Designing an antibody against a HicB family protein

The target is a putative RNase H-like HicB family nuclease from bacteria: MREWEIQIYWSEEDKLYIADIPELKGFFADGKTRTEAIHNAEIVLAEWLEVAREEGIPIPKVKK

The starting binder is an antibody Fv: VH: QITLKESGPTLVKPTQTLTLTCTVSGFSLLFYVINWIRQPPGKALEWLGVIFRSGTERYNAAFMSRLTITKDNSKNQVVLTMNNMDPVDTATYYCARRDRDPYTGALDYWGQGTLVTVSS VL: DIQMTQSPSSLSASVGDRVTITCKASQDISKGLAWYQQKPGKAPKLLIYDATNRQTGVPDRFSGSGYGTDFTFTISSLQPEDIATYFCQQYKSAPYTFGQGTKLEIK

Computed backbone of the complex, before any changes:
Amino acid sequence: MREWEIQIYWSEEDKLYIADIPELKGFFADGKTRTEAIHNAEIVLAEWLEVAREEGIPIPKVKK
Amino acid sequence: QITLKESGPTLVKPTQTLTLTCTVSGFSLLFYVINWIRQPPGKALEWLGVIFRSGTERYNAAFMSRLTITKDNSKNQVVLTMNNMDPVDTATYYCARRDRDPYTGALDYWGQGTLVTVSS
Amino acid sequence: DIQMTQSPSSLSASVGDRVTITCKASQDISKGLAWYQQKPGKAPKLLIYDATNRQTGVPDRFSGSGYGTDFTFTISSLQPEDIATYFCQQYKSAPYTFGQGTKLEIK
């Protein structure tokens, strides 16, 4: 879903790129490169949505 | 309630490989970073390594040649493997989680620890 | 690697005393420092993160201050249950090193 903004930034502390989706409470992914962080965010998002559904974590509405 | 629990052998012979499993409950490994730390008897804590949300690992250079950290999100498990154990590796081994927020690296929950003795 | 040096290595004080422990980093770690309490036979417990913030559920008598290289941990009025070893840890840069600890005893 392209409705959620992904922010990519460098973590000097971990020396990794962080992928953050601010609308999804507590969503963070990481990777050694920007491309890897985005890829891992896509993988983590699918699993995150399954866990959120099972635990009753609110998922922002998808536009449409 | 949030828990972490280390399990594995408590006695290992020199040169053998140690495998410890950290089983977590009350939170998902998708969202949290897990560290491994050890404490030799009467000594300071030593940071061993970390496994990030995505499964990327980072190791303390002093141990990286013999240390592997892996995880299985669906089993709620993080596994530490340390090859070629030596009596100086006798310590209590802890897993600990980092807060979800990537801006702080503090370890907010720790397992109870497991004492591993390396002895002939 | 960033070295963390704690002072003192041991300390004896009376109930009600103000206790001060310091950590010095070998290089600038900004606010990237935590303080832990470890009681005998137990895992460490997080007290202070980001140098100054109390973790949820930690009593007000525990506080931290500092930035950069010099950090202070304070117990404003020592209680009998505060007998423990206290550690700092930096998390500015891996390896995320710990101080050697300060053993606190009650007179």

The site spans a target loop bearing E13, D14 and K15, strand and loop residues including L16, I18, F28 and D30, and a helix carrying E47 and W48. At the start, CDR-H1 rests on the helix, CDR-H2 gathers around target D30, CDR-H3 reaches target Y9, D14 and F28, and CDR-L3 meets the acidic loop. Residues are numbered sequentially along each chain, not by an antibody scheme.

All structures and outcomes here are computed predictions, untested by experiment. Each variant is built on, and compared with, the best design so far, called the incumbent.

1. Problem: Is predicted binding up, down or flat after G to Y at light-chain position 32? Solution: Far down. The glycine has no steady contact with the target, and with tyrosine the complex cannot be modelled reliably, so contacts offer no explanation. The starting design remains the incumbent.

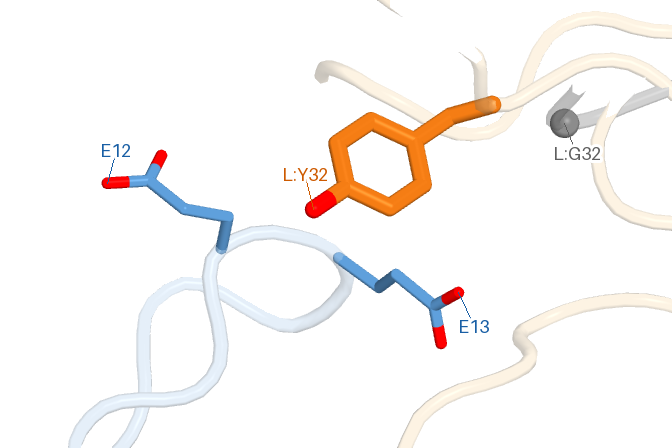
G to Y at light-chain position 32, with the old residue in gray, the new one in orange, and target E12 and E13 in blue. In every panel, a dashed line is a polar contact in that particular model; the text follows the consensus of the predictions, so the two can differ.

2. Problem: Does R to Y at heavy-chain position 58 strengthen or weaken the modelled complex? Solution: Neither. Arginine hydrogen-bonds to the backbone of target D14 and K15, whereas tyrosine rests against K15. Meanwhile, light-chain S93 gains a hydrogen bond to target K15, and light-chain A94 a backbone bond to target E13. Gains and losses may cancel, and arginine stays.

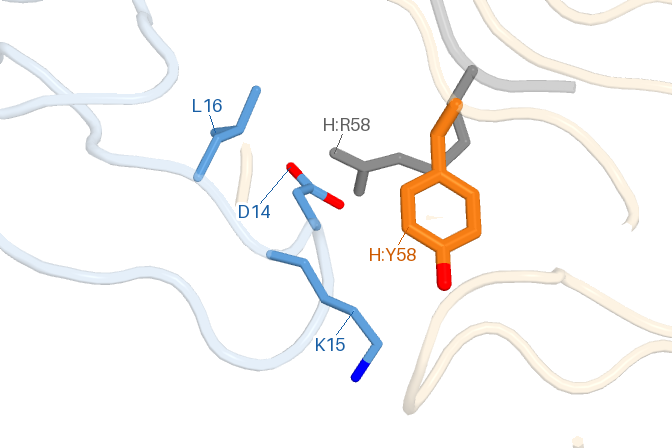
R to Y at heavy-chain position 58, beside target D14, K15 and L16.

3. Problem: Is the variant with R to Y at heavy-chain position 53 and R to N at heavy-chain position 100 predicted to bind better? Solution: Yes, predicted better. Tyrosine gives up a salt bridge to target D30 but keeps the backbone hydrogen bond there and the packing against target F28. Asparagine lets go of target G26, which heavy-chain F31 picks up. Heavy-chain L30 also reaches target W48, and heavy-chain T56 adds a backbone bond to target D30. Both mutations carry forward, though this variant cannot divide the credit.

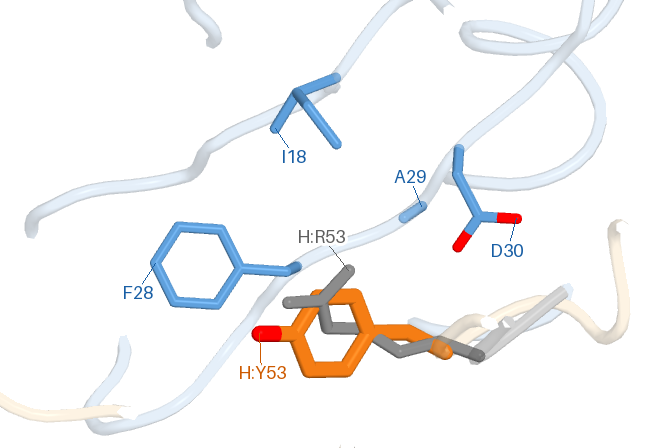
R to Y at heavy-chain position 53, with target I18, F28, A29 and D30.

4. Problem: Does expected binding rise, fall or hold after F to Y at heavy-chain position 31 and T to D at heavy-chain position 56? Solution: It falls steeply. Phenylalanine sits among target G26, W48, V51 and I57, while threonine touches target L16 and K32 and hydrogen-bonds to D30. The variant has no dependable placement. A hydroxyl in a greasy patch or a negative charge beside target D30 could be responsible.

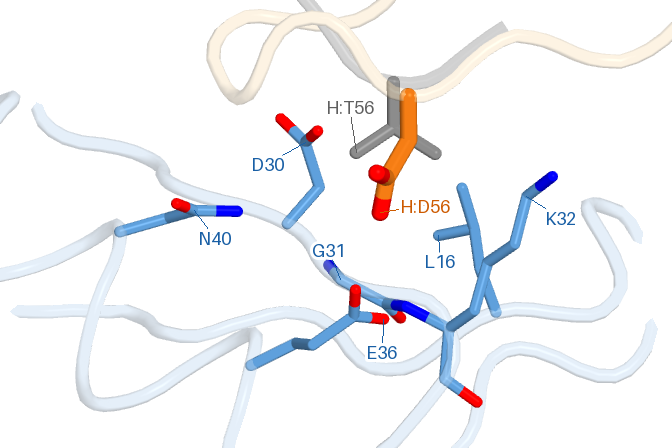
T to D at heavy-chain position 56, overlaid on the incumbent's pose near target L16, D30 and K32.

5. Problem: Do L to T at heavy-chain position 30 and Y to L at light-chain position 96 strengthen or weaken the predicted complex? Solution: They weaken it. Heavy-chain L30 lies against target E47, W48 and V51, but threonine keeps only E47, adding a hydrogen bond to it. The light-chain mutation removes hydrogen bonds to target D14 and the E13 backbone, and heavy-chain F31 slips off target G26. Either mutation might account for the drop.

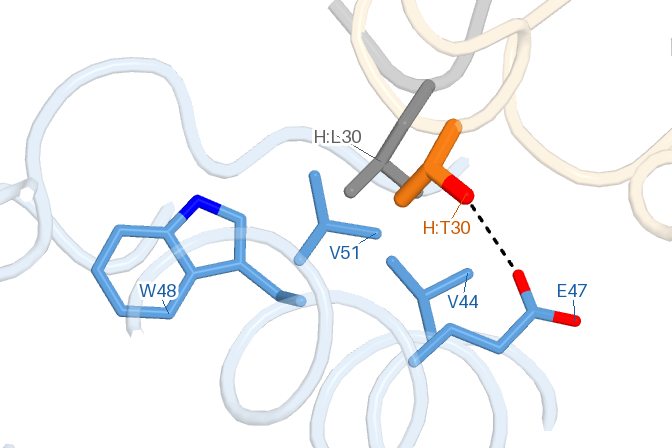
L to T at heavy-chain position 30, facing target V44, E47, W48 and V51.

6. Problem: Do S to N at heavy-chain position 54 and Y to H at light-chain position 96 make a better predicted binder? Solution: No, predicted far worse. Serine hydrogen-bonds to both backbone and side chain of target D30 and touches target N40, while tyrosine bonds to the acidic loop. No trustworthy arrangement emerges for the variant. Asparagine may be too large for serine's niche, or histidine too short to replace tyrosine.

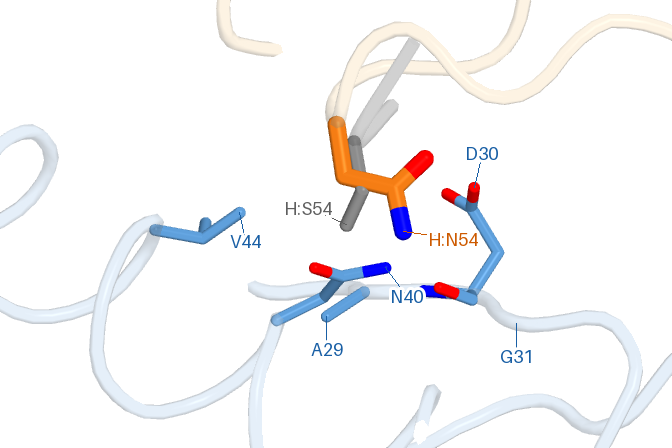
S to N at heavy-chain position 54, overlaid on the incumbent's pose near target D30, G31 and N40.

7. Problem: Is computed binding up, down or flat after L to Y at heavy-chain position 30 and Y to F at heavy-chain position 103? Solution: Sharply down. In the incumbent, the leucine fits against the target helix, while heavy-chain Y103 has no stable partner. That makes crowding at the helix a plausible cause, but the variant's placement is uncertain and neither mutation is isolated.

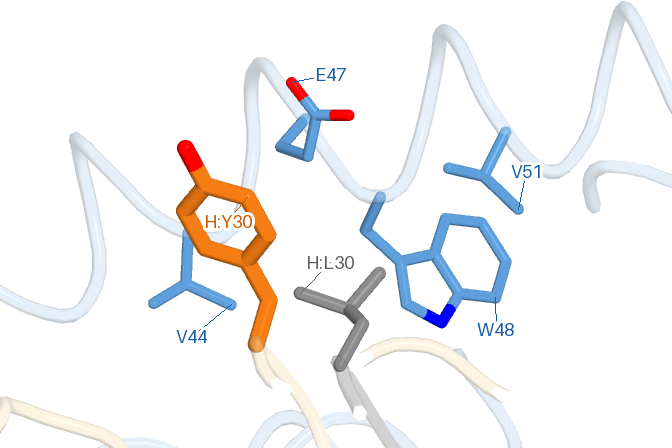
L to Y at heavy-chain position 30, with target V44, E47, W48 and V51.

8. Problem: Does Y to W at heavy-chain position 103 strengthen or weaken the modelled complex? Solution: It weakens it greatly. Neither ring holds a lasting contact with the target, and elsewhere heavy-chain L30 gains packing against target V44. The contacts do not explain the loss, but the position evidently matters to the prediction.

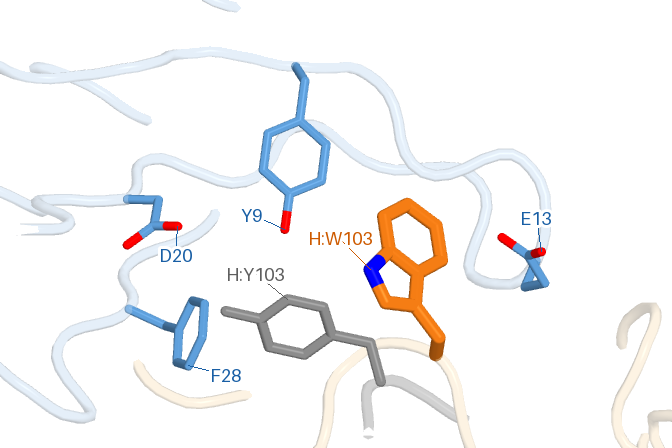
Y to W at heavy-chain position 103, with target Y9, E13, D20 and F28.

9. Problem: Is the variant with S to K at heavy-chain position 54 and R to E at heavy-chain position 58 predicted to bind better? Solution: No, predicted much worse. The mutations replace the serine bonded to target D30 and the arginine bonded to the backbone of target D14 and K15. The new contacts cannot be read reliably. Lysine may not fit, and glutamate cannot donate arginine's hydrogen bonds and may be repelled by target D14.

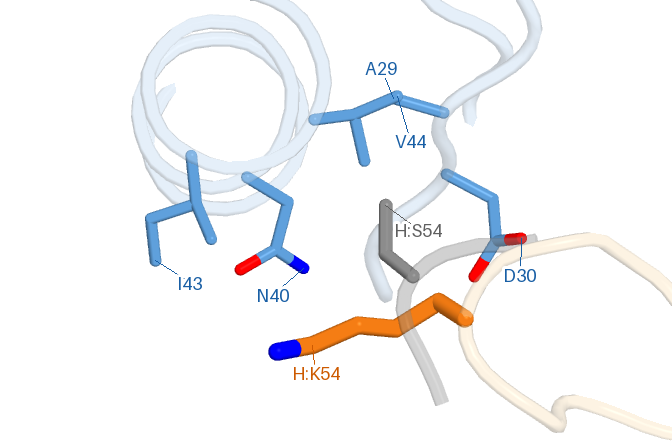
S to K at heavy-chain position 54, near target D30, N40, I43 and V44.

10. Problem: Is predicted binding up, down or flat after L to I at heavy-chain position 30? Solution: Up. Isoleucine covers the same target residues, E47, W48 and V51, and heavy-chain S28 gains a hydrogen bond to target E55. Branching closer to the backbone may seat CDR-H1 better along the helix while preserving its hydrophobic contact. This variant becomes the incumbent.

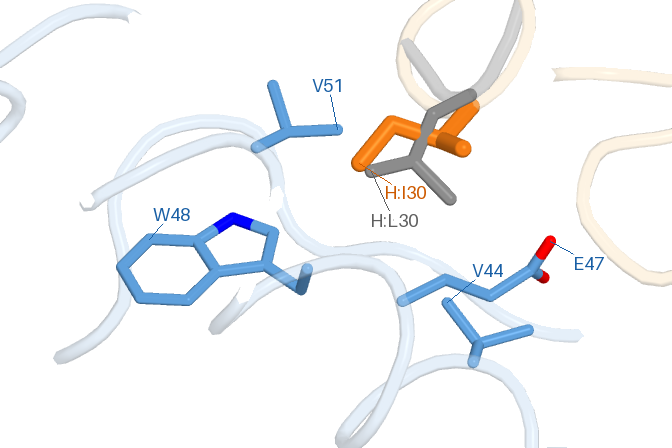
L to I at heavy-chain position 30, facing target V44, E47, W48 and V51.

11. Problem: Does Y to R at heavy-chain position 103 strengthen or weaken the predicted complex? Solution: It strengthens it. Tyrosine only grazes target Y9, and arginine finds no steady partner. Heavy-chain N100 gains a hydrogen bond to the target G26 backbone, while backbone bonds from heavy-chain T56 to target D30 and light-chain A94 to target E13 disappear. These shifts give no clear explanation, though a positive charge may suit the acidic target at longer range. Arginine is kept.

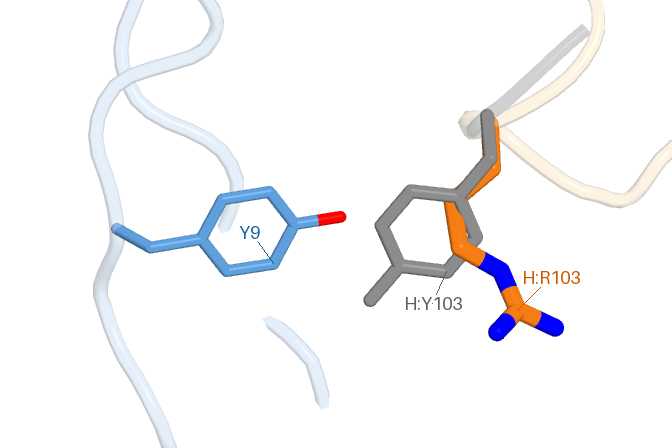
Y to R at heavy-chain position 103, with target Y9.

12. Problem: Does Y to R at heavy-chain position 53 give a better predicted binder? Solution: No, predicted worse. Restoring arginine recovers the salt bridge with target D30 and retains contact with target F28, but CDR-H1 changes partners. Heavy-chain I30 trades target W48 for I43, and heavy-chain F31 trades target G26 and I57 for V44 and E47. The salt bridge apparently cannot make up for this altered fit, so tyrosine stays.

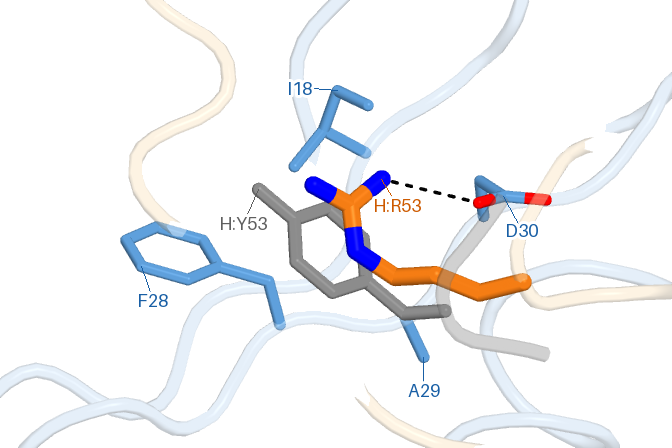
Y to R at heavy-chain position 53, with target I18, F28, A29 and D30.

13. Problem: Does expected binding rise, fall or hold after F to Y at heavy-chain position 52 and G to Y at light-chain position 32? Solution: It rises. Heavy-chain Y52 keeps the ring's contacts with target D14, L16 and D30 and adds a hydrogen bond to D14, while light-chain Y96 loses its own bond to that residue. Light-chain Y32 leans on target E13, which glycine did not engage. Both mutations carry forward. Since the same light-chain mutation fares badly in variant 1, its effect may depend on context, or the heavy-chain mutation may outweigh it.

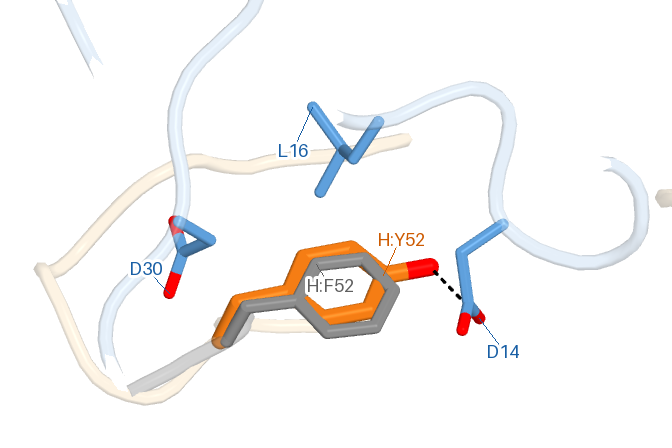
F to Y at heavy-chain position 52, beside target D14, L16 and D30.

14. Problem: Do I to V at heavy-chain position 30 and Y to W at heavy-chain position 53 strengthen or weaken the modelled complex? Solution: They weaken it severely. Isoleucine lies on the target helix and tyrosine against target F28, and their replacements yield no convincing bound structure. Valine may underfill its space, or tryptophan may overfill its own.

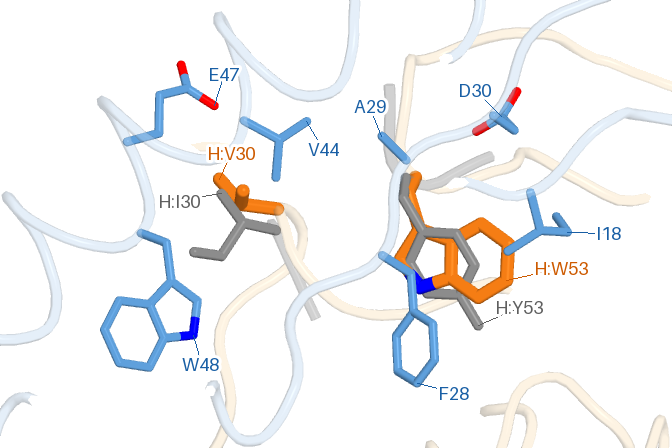
I to V at heavy-chain position 30 and Y to W at heavy-chain position 53, with target F28, D30, E47 and W48.

15. Problem: Is the variant with Y to E at light-chain position 96 predicted to be the better binder? Solution: No, predicted far worse. Tyrosine hydrogen-bonds to the backbone of target E13, whereas glutamate puts a negative charge beside that acidic residue. Target E13 forms a salt bridge with heavy-chain R98 but parts from light-chain K92 and Y32, and heavy-chain N100 loses its bond to target G26. Charge repulsion is the likely trigger.

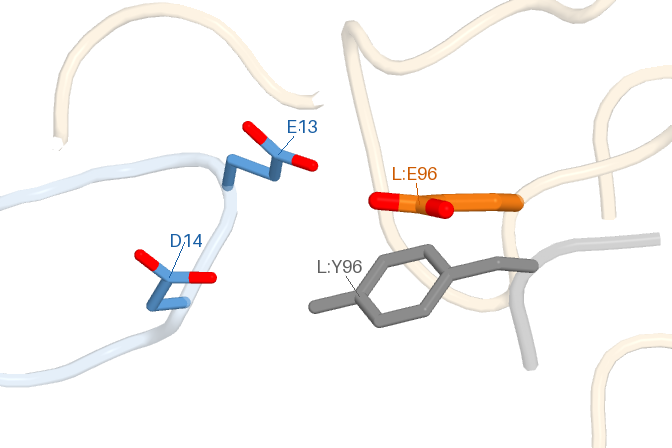
Y to E at light-chain position 96, beside target E13 and D14.

16. Problem: Is computed binding up, down or flat after S to N at heavy-chain position 54 and P to Y at heavy-chain position 102? Solution: Far down. Serine bonds to target D30 and proline nestles against target I18 and F28, but the variant cannot be placed with confidence. Asparagine may disturb those bonds, or losing the compact, rigid proline may reshape CDR-H3.

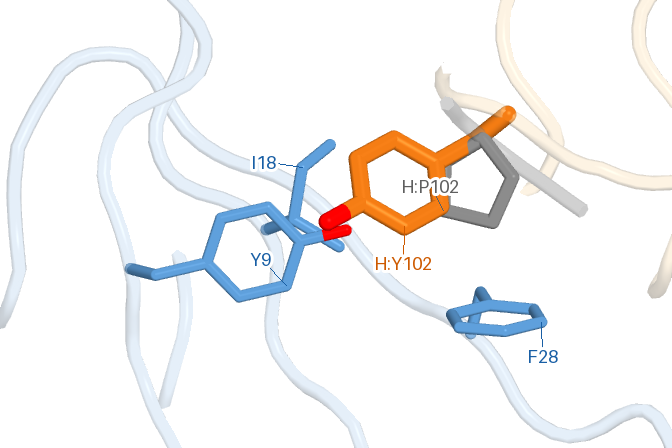
P to Y at heavy-chain position 102, overlaid on the incumbent's pose near target Y9, I18 and F28.

17. Problem: On the current incumbent, does Y to R at heavy-chain position 53 strengthen or weaken the predicted complex? Solution: It weakens it greatly. The salt bridge to target D30 returns, and CDR-H1 again shifts toward target I43, V44 and E47. Heavy-chain I30 loses target W48, heavy-chain F31 loses target G26, and heavy-chain S28 loses its bond to target E55. As in variant 12, tyrosine seems to help by keeping the neighbouring loop well seated.

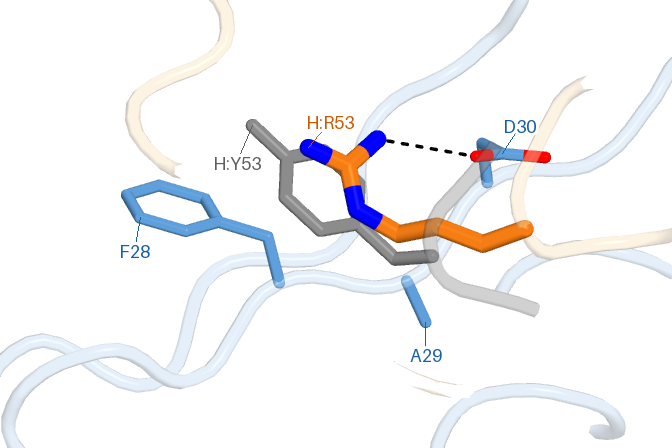
Y to R at heavy-chain position 53, with target F28, A29 and D30.

The best design is variant 13, predicted to bind far better than the start. It carries heavy-chain I30, Y52, Y53, N100 and R103, plus light-chain Y32: VH: QITLKESGPTLVKPTQTLTLTCTVSGFSLIFYVINWIRQPPGKALEWLGVIYYSGTERYNAAFMSRLTITKDNSKNQVVLTMNNMDPVDTATYYCARRDNDPRTGALDYWGQGTLVTVSS VL: DIQMTQSPSSLSASVGDRVTITCKASQDISKYLAWYQQKPGKAPKLLIYDATNRQTGVPDRFSGSGYGTDFTFTISSLQPEDIATYFCQQYKSAPYTFGQGTKLEIK

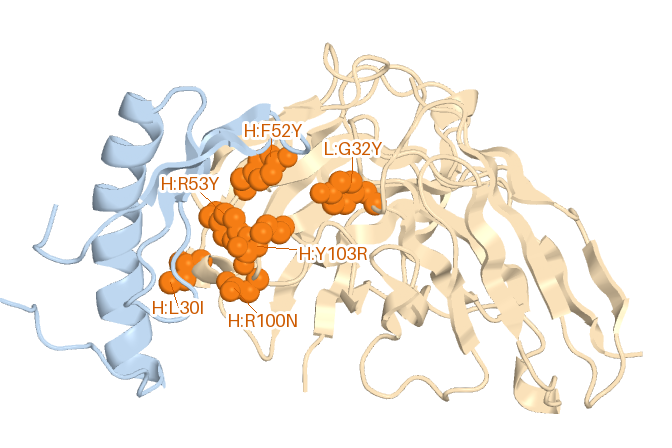
The whole final complex, with the target in pale blue, the binder in pale orange and the side chains that differ from the start as orange spheres.

So what does this target want? Along its helix, the predictions favor well-fitted hydrophobic side chains: heavy-chain I30 and F31 against target W48 and V51, flanked by hydrogen bonds from heavy-chain S28 to target E55 and heavy-chain framework N73 to target E47. Variants with a smaller, more polar or bulkier residue at heavy-chain position 30 all lose, although each carries another mutation.

Around target F28 and D30, the predictions favor tyrosine over arginine at heavy-chain position 53, even at the cost of a salt bridge. The favored design bonds to target D30 through the small hydroxyl-bearing heavy-chain S54 and T56, sets heavy-chain P102 against target I18 and F28, and reaches the target G26 backbone with heavy-chain N100. Replacements for that serine, threonine or proline appear only in paired mutations, all predicted far worse.

At the acidic loop, the predictions favor hydrogen-bond donors and positive charges: heavy-chain Y52, R58 and R98 at target D14, and light-chain K92 and Y96 at target E13. They also prefer arginine to tyrosine or tryptophan at heavy-chain position 103, for reasons the contacts leave open. They argue against placing acidic side chains near target E13, and probably near D14 or D30, and against gaining a salt bridge at the expense of the fit along the helix.